Single replacements in an antibody Fv directed at ribosomal protein bS20

The target was bacterial small ribosomal subunit protein bS20: MATHKSAEKRARQTIVRNQRNRQVMSTMKTAIRKLRDAIESKQLDKLDELFRETQSVIAVTRRKGVIHANNMARRISRLSAQVKKAKGVAK

The starting design was an antibody Fv: VH: EVQLVESGGGLVQPGGSLRLSCAASGYDIDFYSTHWVRQAPGKGLEWIGGIDLLEDKIIFSPKFKGRFTISADTSKNTAYLQMNSLRAEDTAVYYCARLGTFKEFAYWGQGTLVTVSS VL: DIQMTQSPSSLSASVGDRVTITCRASSSISSSSLHWYQQKPGKAPKLLIYSASTLQSGVPSRFSGSRSGTDFTLTISSLQPEDFATYYCQQYSGRSTFGQGTKVEIK

Modelled complex:
Amino acid sequence: MATHKSAEKRARQTIVRNQRNRQVMSTMKTAIRKLRDAIESKQLDKLDELFRETQSVIAVTRRKGVIHANNMARRISRLSAQVKKAKGVAK
Amino acid sequence: EVQLVESGGGLVQPGGSLRLSCAASGYDIDFYSTHWVRQAPGKGLEWIGGIDLLEDKIIFSPKFKGRFTISADTSKNTAYLQMNSLRAEDTAVYYCARLGTFKEFAYWGQGTLVTVSS
Amino acid sequence: DIQMTQSPSSLSASVGDRVTITCRASSSISSSSLHWYQQKPGKAPKLLIYSASTLQSGVPSRFSGSRSGTDFTLTISSLQPEDFATYYCQQYSGRSTFGQGTKVEIK
Repeated sequence: MATHKSAEKRARQTIVRNQRNRQVMSTMKTAIRKLRDAIESKQLDKLDELFRETQSVIAVTRRKGVIHANNMARRISRLSAQVKKAKGVAK
Repeated sequence: EVQLVESGGGLVQPGGSLRLSCAASGYDIDFYSTHWVRQAPGKGLEWIGGIDLLEDKIIFSPKFKGRFTISADTSKNTAYLQMNSLRAEDTAVYYCARLGTFKEFAYWGQGTLVTVSS
Repeated sequence: DIQMTQSPSSLSASVGDRVTITCRASSSISSSSLHWYQQKPGKAPKLLIYSASTLQSGVPSRFSGSRSGTDFTLTISSLQPEDFATYYCQQYSGRSTFGQGTKVEIK
């Protein structure tokens, strides 16, 4: 059974972890939104760079335990398909 | 190509419930929000709400909060509108639409008719 | 919530006429938040103009949008037979609202 002081320490640690997780998620969402907007605006010359940056941020998010490996694989796969489709339209 | 297809409309009695589906293709509902707009016969467009899975947010017009809920199944790339306690004034064509970068609706489904009648 | 008051509710016009439709926002909104749609009977709305003045791809240049304060205007410089439809403005500032619509009819 947790003591009163142990329960308080765990509560404080949970608050800090939740704030960090929200910040890590926000960074990933910003990267995905930036890539999505570049695809929509047909900024084809920037897509490879933005995709690599977004891939890296998603991988960091998974490494920090904020998202599962399956989530990472799905997001990367779906984003890769969107980038390829956007470039294919240009040819 | 972005496409949206609504389904699940039909005839329902007052007080009843109905779930509409919006099957999306050409975009991923994880990254773009999906919204519902309805139009009563001979009337204008009325925004109901939307789901933004990237922002973890569901938003509603205040008029519909409480009776309608929006959800999504990312494995099927499909959004849903659950309508409860239906009334005659809920009779309308229900559209789904994708919200764009500038908060515009460039892509719409064909609509599904909901008729609430005894 | 921001109300969009659209005027006129309807109008009759001839092919070749200049048509002007106005939406007034109940409070200040960004131009990037205002969009215009055309709708024909039995069809889904079609985006014409986004961010107040930017033409959607494939939309004829006779359509234009402008802003003065809280008044947003859609102009059709020379009405064509295919332009007889109902037009809506839409804003999105946290939540979305549509204007009531303007029906453009053959005179």

The site lay on helices and comprised a mixed stretch (Lys29, Ile32, Arg33, Arg36, Asp37, Glu40) and an arginine-rich one (Arg74, Arg75, Arg78, Leu79, Gln82). The starting design engaged it through the three VH loops and VH framework residue Thr74, with no listed contact from VL. Numbering is sequential along each chain, and residues without a VH label belong to the target. All structures and outcomes here were computed, and none was tested experimentally. Each variant was compared with the incumbent, the best design up to that point.

The first replacement was VH Y32G, in CDR-H1. The tyrosine had rested against Arg36 and hydrogen-bonded to its backbone. Where Y32G was made, predicted affinity slipped. The variant could not be placed reliably on the target. Glycine offers no side chain to cover the arginine and loosens the backbone, and either could have contributed.

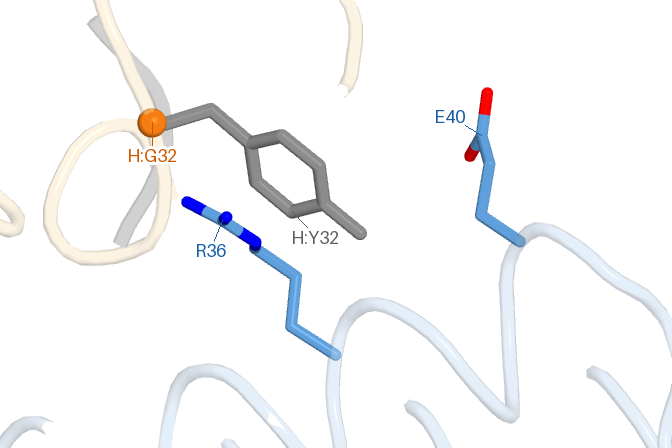
VH Y32G overlaid on the earlier pose near Arg36 and Glu40, with the old side chain in gray, the new residue in orange and target residues in blue. Here and below, any dashes link polar atoms that lie close in one sampled model; the text follows the consensus of the predictions, so the two can differ.

VH Y32E exchanged the same ring on Arg36 for an acidic side chain. Predicted binding of this mutant was diminished, and its position was uncertain. Glutamate could in principle pair with Arg36, but it lacks the ring's flat surface and may have been repelled by nearby Glu40.

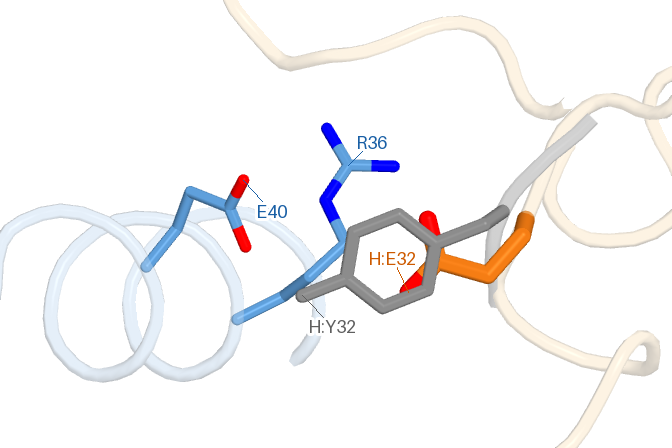
VH Y32E overlaid on the earlier pose, with Arg36 and Glu40.

VH Y32K put a positive charge where the tyrosine had met Arg36. With Y32K, the Fv appeared in the prediction to bind less tightly. No dependable arrangement emerged. The acidic residues nearby apparently did not compensate for setting a flexible cation beside an arginine.

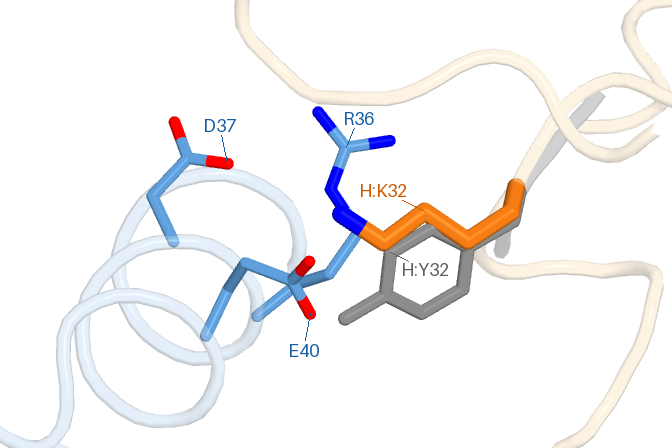
VH Y32K overlaid on the earlier pose, with Arg36, Asp37 and Glu40.

In CDR-H3, VH T101N replaced a threonine that lay against Asp37 and hydrogen-bonded to it. With T101N installed, the Fv was predicted to be an inferior binder, and its contacts could not be assigned. Asparagine can also donate hydrogen bonds, so that ability alone seemed insufficient here.

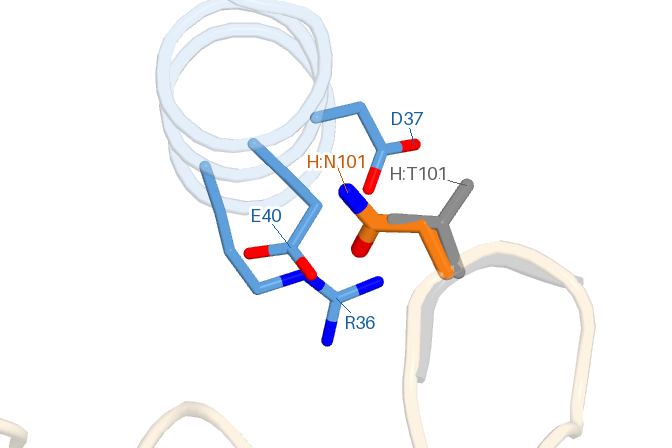
VH T101N overlaid on the earlier pose, with Arg36, Asp37 and Glu40.

VH Y32R substituted an arginine for the tyrosine on Arg36. Carrying Y32R, the Fv formed a computed interaction weaker than the incumbent's, with no well-defined binding geometry. A guanidinium group is planar, but like lysine it brings a positive charge close to Arg36, which may have outweighed any stacking.

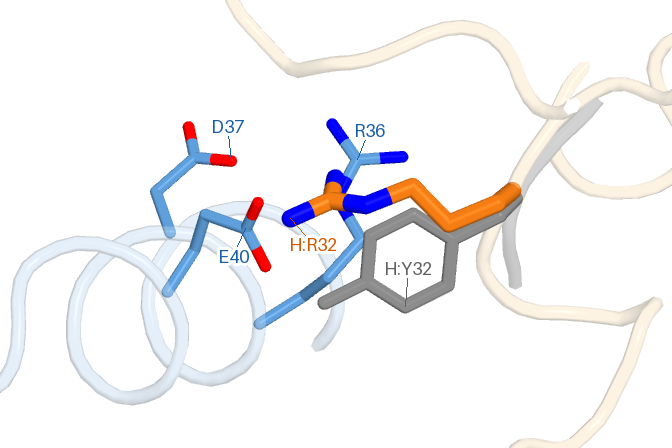
VH Y32R overlaid on the earlier pose, with Arg36, Asp37 and Glu40.

VH T101I exchanged the threonine bonded to Asp37 for a larger, nonpolar residue. Where this replacement was made, modelled affinity fell, and the placement of the Fv was doubtful. Isoleucine keeps threonine's branched shape but has nothing polar to offer a carboxylate, a plausible reason for the decline.

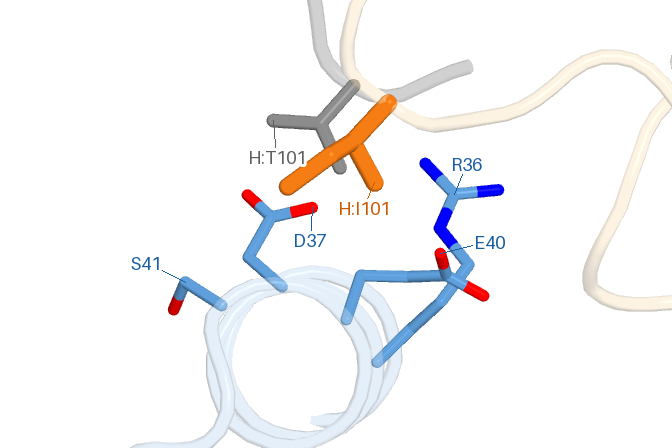
VH T101I with Arg36, Asp37, Glu40 and Ser41.

VH D56I altered a CDR-H2 aspartate that only grazed Met25 and Lys29. Predicted target binding was diminished, and no trustworthy complex was obtained. Such faint contacts did not explain the result. The aspartate may have supplied longer-range attraction to a basic surface or helped shape its loop.

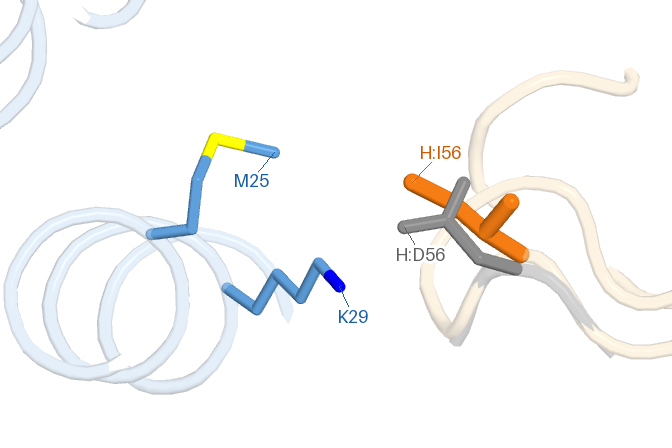
VH D56I overlaid on the earlier pose, with Met25 and Lys29.

VH Y32W replaced the tyrosine that covered Arg36 and bonded to its backbone with tryptophan. With Y32W, the Fv appeared in the model to bind far more tightly, and this variant became the incumbent. The indole lay against both Arg36 and Glu40, while the hydrogen bond to the backbone was gone. Taken with the glycine and charged variants, this suggested that broad aromatic coverage mattered more than that bond. An electron-rich ring is a natural partner for an arginine side chain.

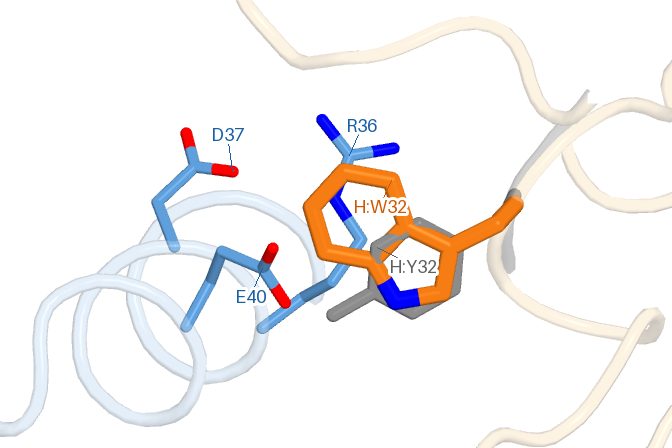
VH Y32W with Arg36, Asp37 and Glu40.

On the VH Trp32 background, VH L54V shortened a CDR-H2 leucine that nestled against Lys29, Ile32 and Arg33. With L54V installed, the Fv was predicted to be a far inferior binder, and it could not be positioned with confidence. Valine is also hydrophobic, but it branches closer to the backbone and probably fell short of Ile32 and the aliphatic stems of the basic residues.

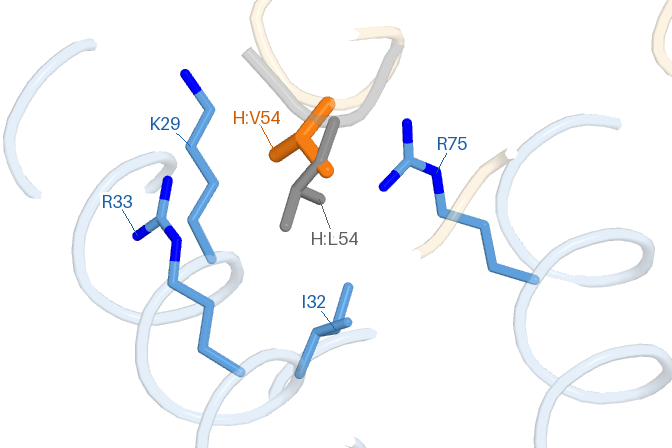
VH L54V overlaid on the earlier pose, with Lys29, Ile32, Arg33 and Arg75.

VH L54G removed that leucine side chain from Lys29, Ile32 and Arg33 altogether. Carrying L54G, the Fv formed a predicted interaction much weaker than the incumbent's, again without a reliable geometry. Together with valine, this pointed to a need for leucine's nonpolar reach.

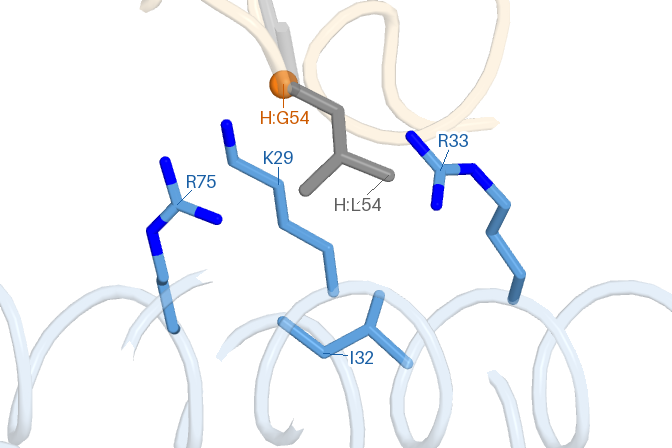
VH L54G overlaid on the earlier pose, with Lys29, Ile32, Arg33 and Arg75.

VH W32D put a short acid in place of the indole that spanned Arg36 and Glu40. Where W32D was made, computed affinity slipped. The aspartate formed a salt bridge with Arg36, and the Fv shifted on the target. VH Asp28 gained a hydrogen bond to Gln82, and VH Asp30 engaged Arg75 through a salt bridge and a backbone hydrogen bond. However, VH Glu55 lost its salt bridge to Arg33, and VH Thr101 lost both its packing and its hydrogen bond with Asp37. The new polar contacts apparently did not repay the loss of the ring and of these neighboring interactions.

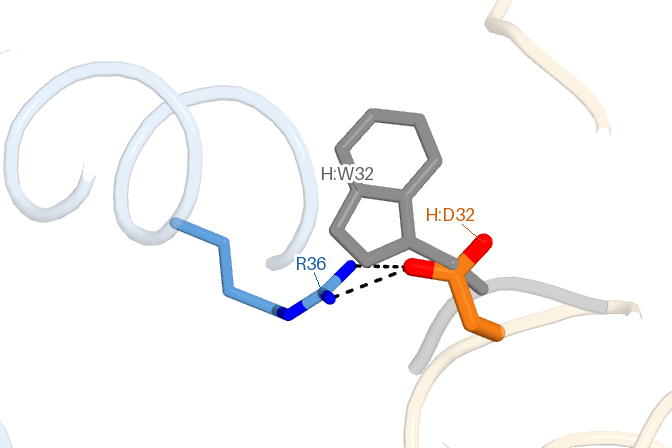
VH W32D with Arg36, the earlier binder being overlaid on the new pose.

VH Y27H changed a CDR-H1 tyrosine that made only a glancing contact with Gln82. Predicted binding of the mutant was greatly diminished, and its binding mode was unresolved. The lost contact seemed too minor to account for this. The tyrosine may instead have supported the loop that presents VH Asp28, Asp30, Phe31 and Trp32.

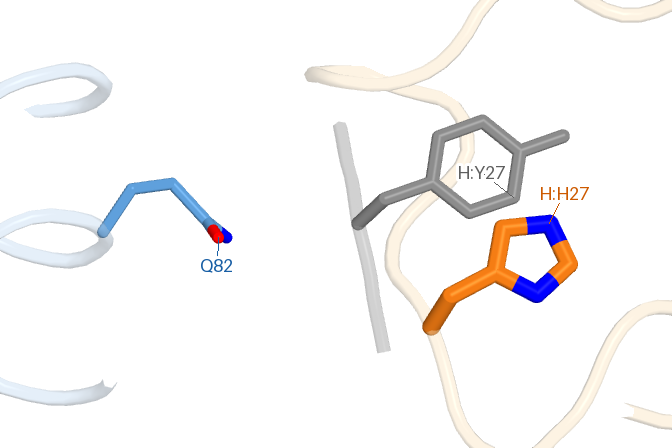
VH Y27H with Gln82.

VH T101V swapped the hydroxyl of the threonine, which sat against Asp37 and hydrogen-bonded to it, for a methyl group. With T101V, the Fv appeared in the computation to bind far less tightly, and no credible placement was found. Because valine closely matches threonine in size and shape, the likely cause was a wholly nonpolar group facing the carboxylate.

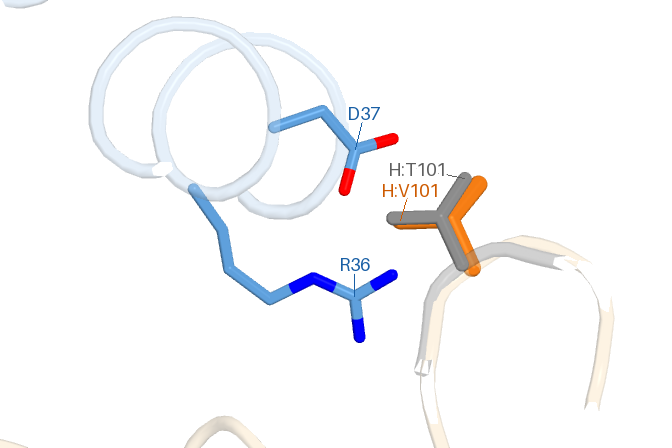
VH T101V overlaid on the earlier pose, with Arg36 and Asp37.

VH T101I was then made on the VH Trp32 background, again replacing the threonine bonded to Asp37. With it installed, the Fv was expected to be a much poorer binder, and its contacts remained indeterminate. The tryptophan evidently did not make a nonpolar residue acceptable beside this acid.

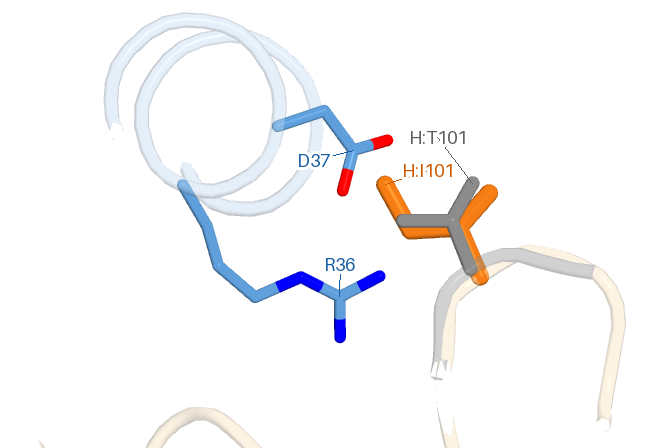
VH T101I overlaid on the earlier pose, with Arg36 and Asp37.

VH F31W enlarged a CDR-H1 ring that sat against Ile32, Arg78 and Leu79, at a position whose backbone hydrogen-bonded to Arg36. Carrying F31W, the Fv formed a modelled interaction weaker than the incumbent's. The tryptophan kept Ile32, Leu79 and the backbone bond, and it now packed against Arg36 and Arg75 but no longer against Arg78. The larger ring may have fitted less well between the two stretches of the site, so the enlargement favored at VH position 32 did not transfer to its neighbor.

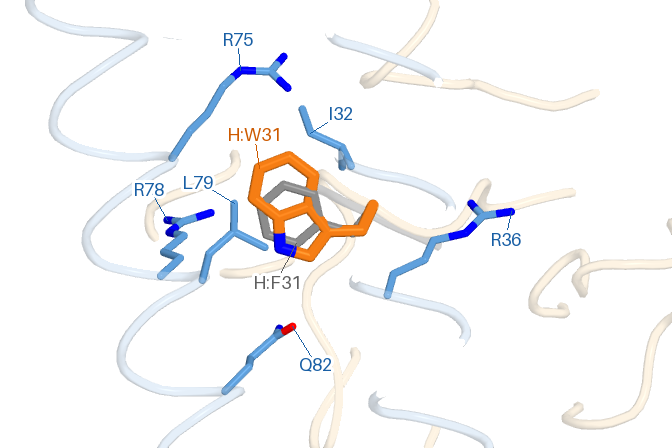
VH F31W with Ile32, Arg36, Arg75, Arg78, Leu79 and Gln82.

VH L53V shortened a CDR-H2 leucine that merely brushed Arg75. Where L53V was made, predicted affinity dropped steeply, and the modelled complex was unreliable. Direct contacts offered little explanation. One possibility was that this leucine held the loop in shape for the adjacent VH Leu54 and Glu55.

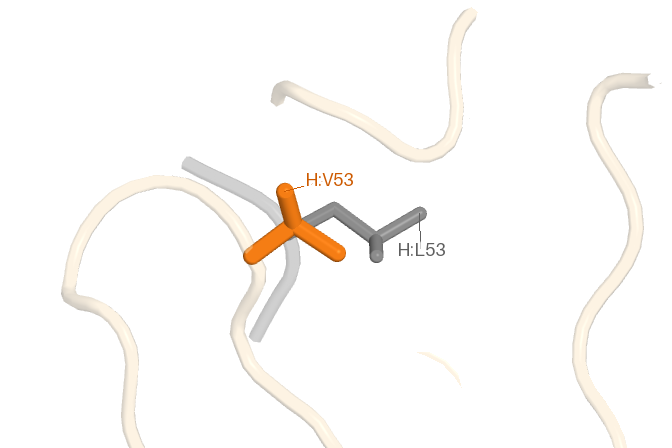
VH L53V, with no target residue close enough to be drawn.

VH T101K introduced a long, basic side chain in place of the threonine that touched and hydrogen-bonded to Asp37. Predicted target binding was enhanced, and the mutant became the incumbent, retaining VH Trp32. The lysine packed against Asp37, but neither a hydrogen bond nor a salt bridge was assigned. Threonine's particular bond was therefore dispensable. General attraction between the amine and the acidic patch of Asp37 and Glu40 may have taken its place, something that asparagine, valine and isoleucine could not provide.

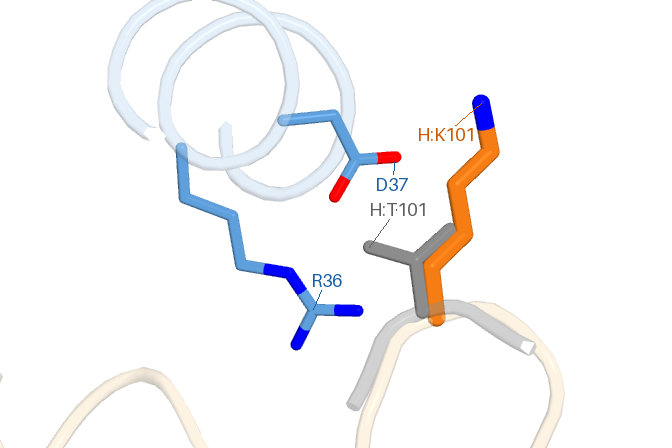
VH T101K with Arg36 and Asp37.

VH D30F replaced a CDR-H1 aspartate that formed salt bridges with Arg74 and Arg78. With D30F, the Fv appeared in the prediction to bind less tightly. The phenylalanine leaned on Arg75, and both bridges were gone. VH Glu55 also ceased to pack against Lys29, and the backbone of VH Thr74 lost its hydrogen bond to Arg78. In this cluster of arginines, charge pairing seemed worth more than an aromatic contact.

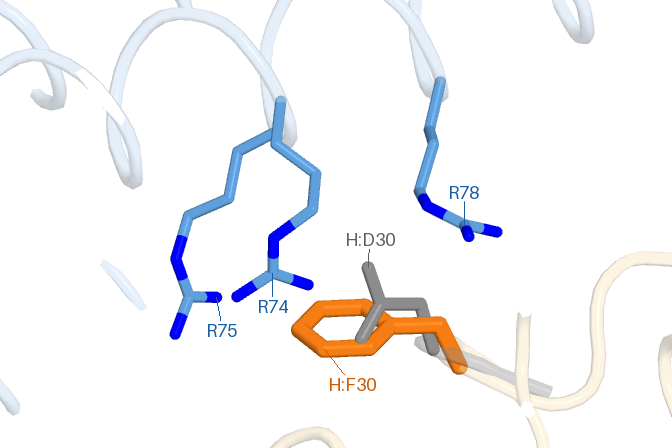
VH D30F with Arg74, Arg75 and Arg78.

The best design overall carried VH Y32W and T101K. It had a confidently modelled interface and was predicted to bind far better than the starting design. Its sequence was: VH: EVQLVESGGGLVQPGGSLRLSCAASGYDIDFWSTHWVRQAPGKGLEWIGGIDLLEDKIIFSPKFKGRFTISADTSKNTAYLQMNSLRAEDTAVYYCARLGKFKEFAYWGQGTLVTVSS VL: DIQMTQSPSSLSASVGDRVTITCRASSSISSSSLHWYQQKPGKAPKLLIYSASTLQSGVPSRFSGSRSGTDFTLTISSLQPEDFATYYCQQYSGRSTFGQGTKVEIK

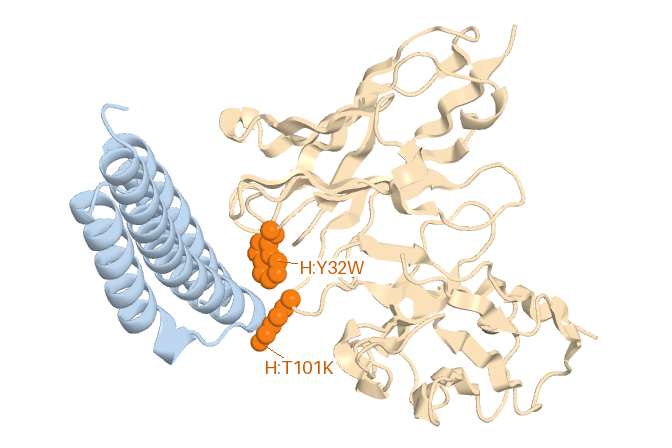
The whole final complex, with the target in pale blue, the Fv in pale orange and the side chains that differ from the start as orange spheres.

For this target, the predictions favored a nonpolar core flanked by complementary charges. The core consisted of phenylalanine at VH 31 against Ile32, Arg75, Arg78 and Leu79, a large aromatic ring at VH 32 across Arg36 and Glu40, and leucine at VH 54 against Lys29, Ile32 and Arg33. Around it, VH Asp30 paired with Arg74 and Arg78, and lysine was the preferred residue at VH 101, beside Asp37. The salt bridges from VH Asp28 to Arg78, VH Glu55 to Lys29 and Arg33, and VH Arg98 to Glu40 fitted the same pattern, although those positions were never varied, and neither was VH Thr74, whose backbone bonded to Arg78.

The predictions disfavored glycine or charged residues at VH 32, tryptophan at VH 31, shorter side chains at VH 54, an aromatic residue in place of the acid at VH 30, and asparagine or branched nonpolar residues at VH 101. They also favored retaining VH Tyr27, Leu53 and Asp56, whose replacements lowered computed binding even though these residues scarcely reached the target.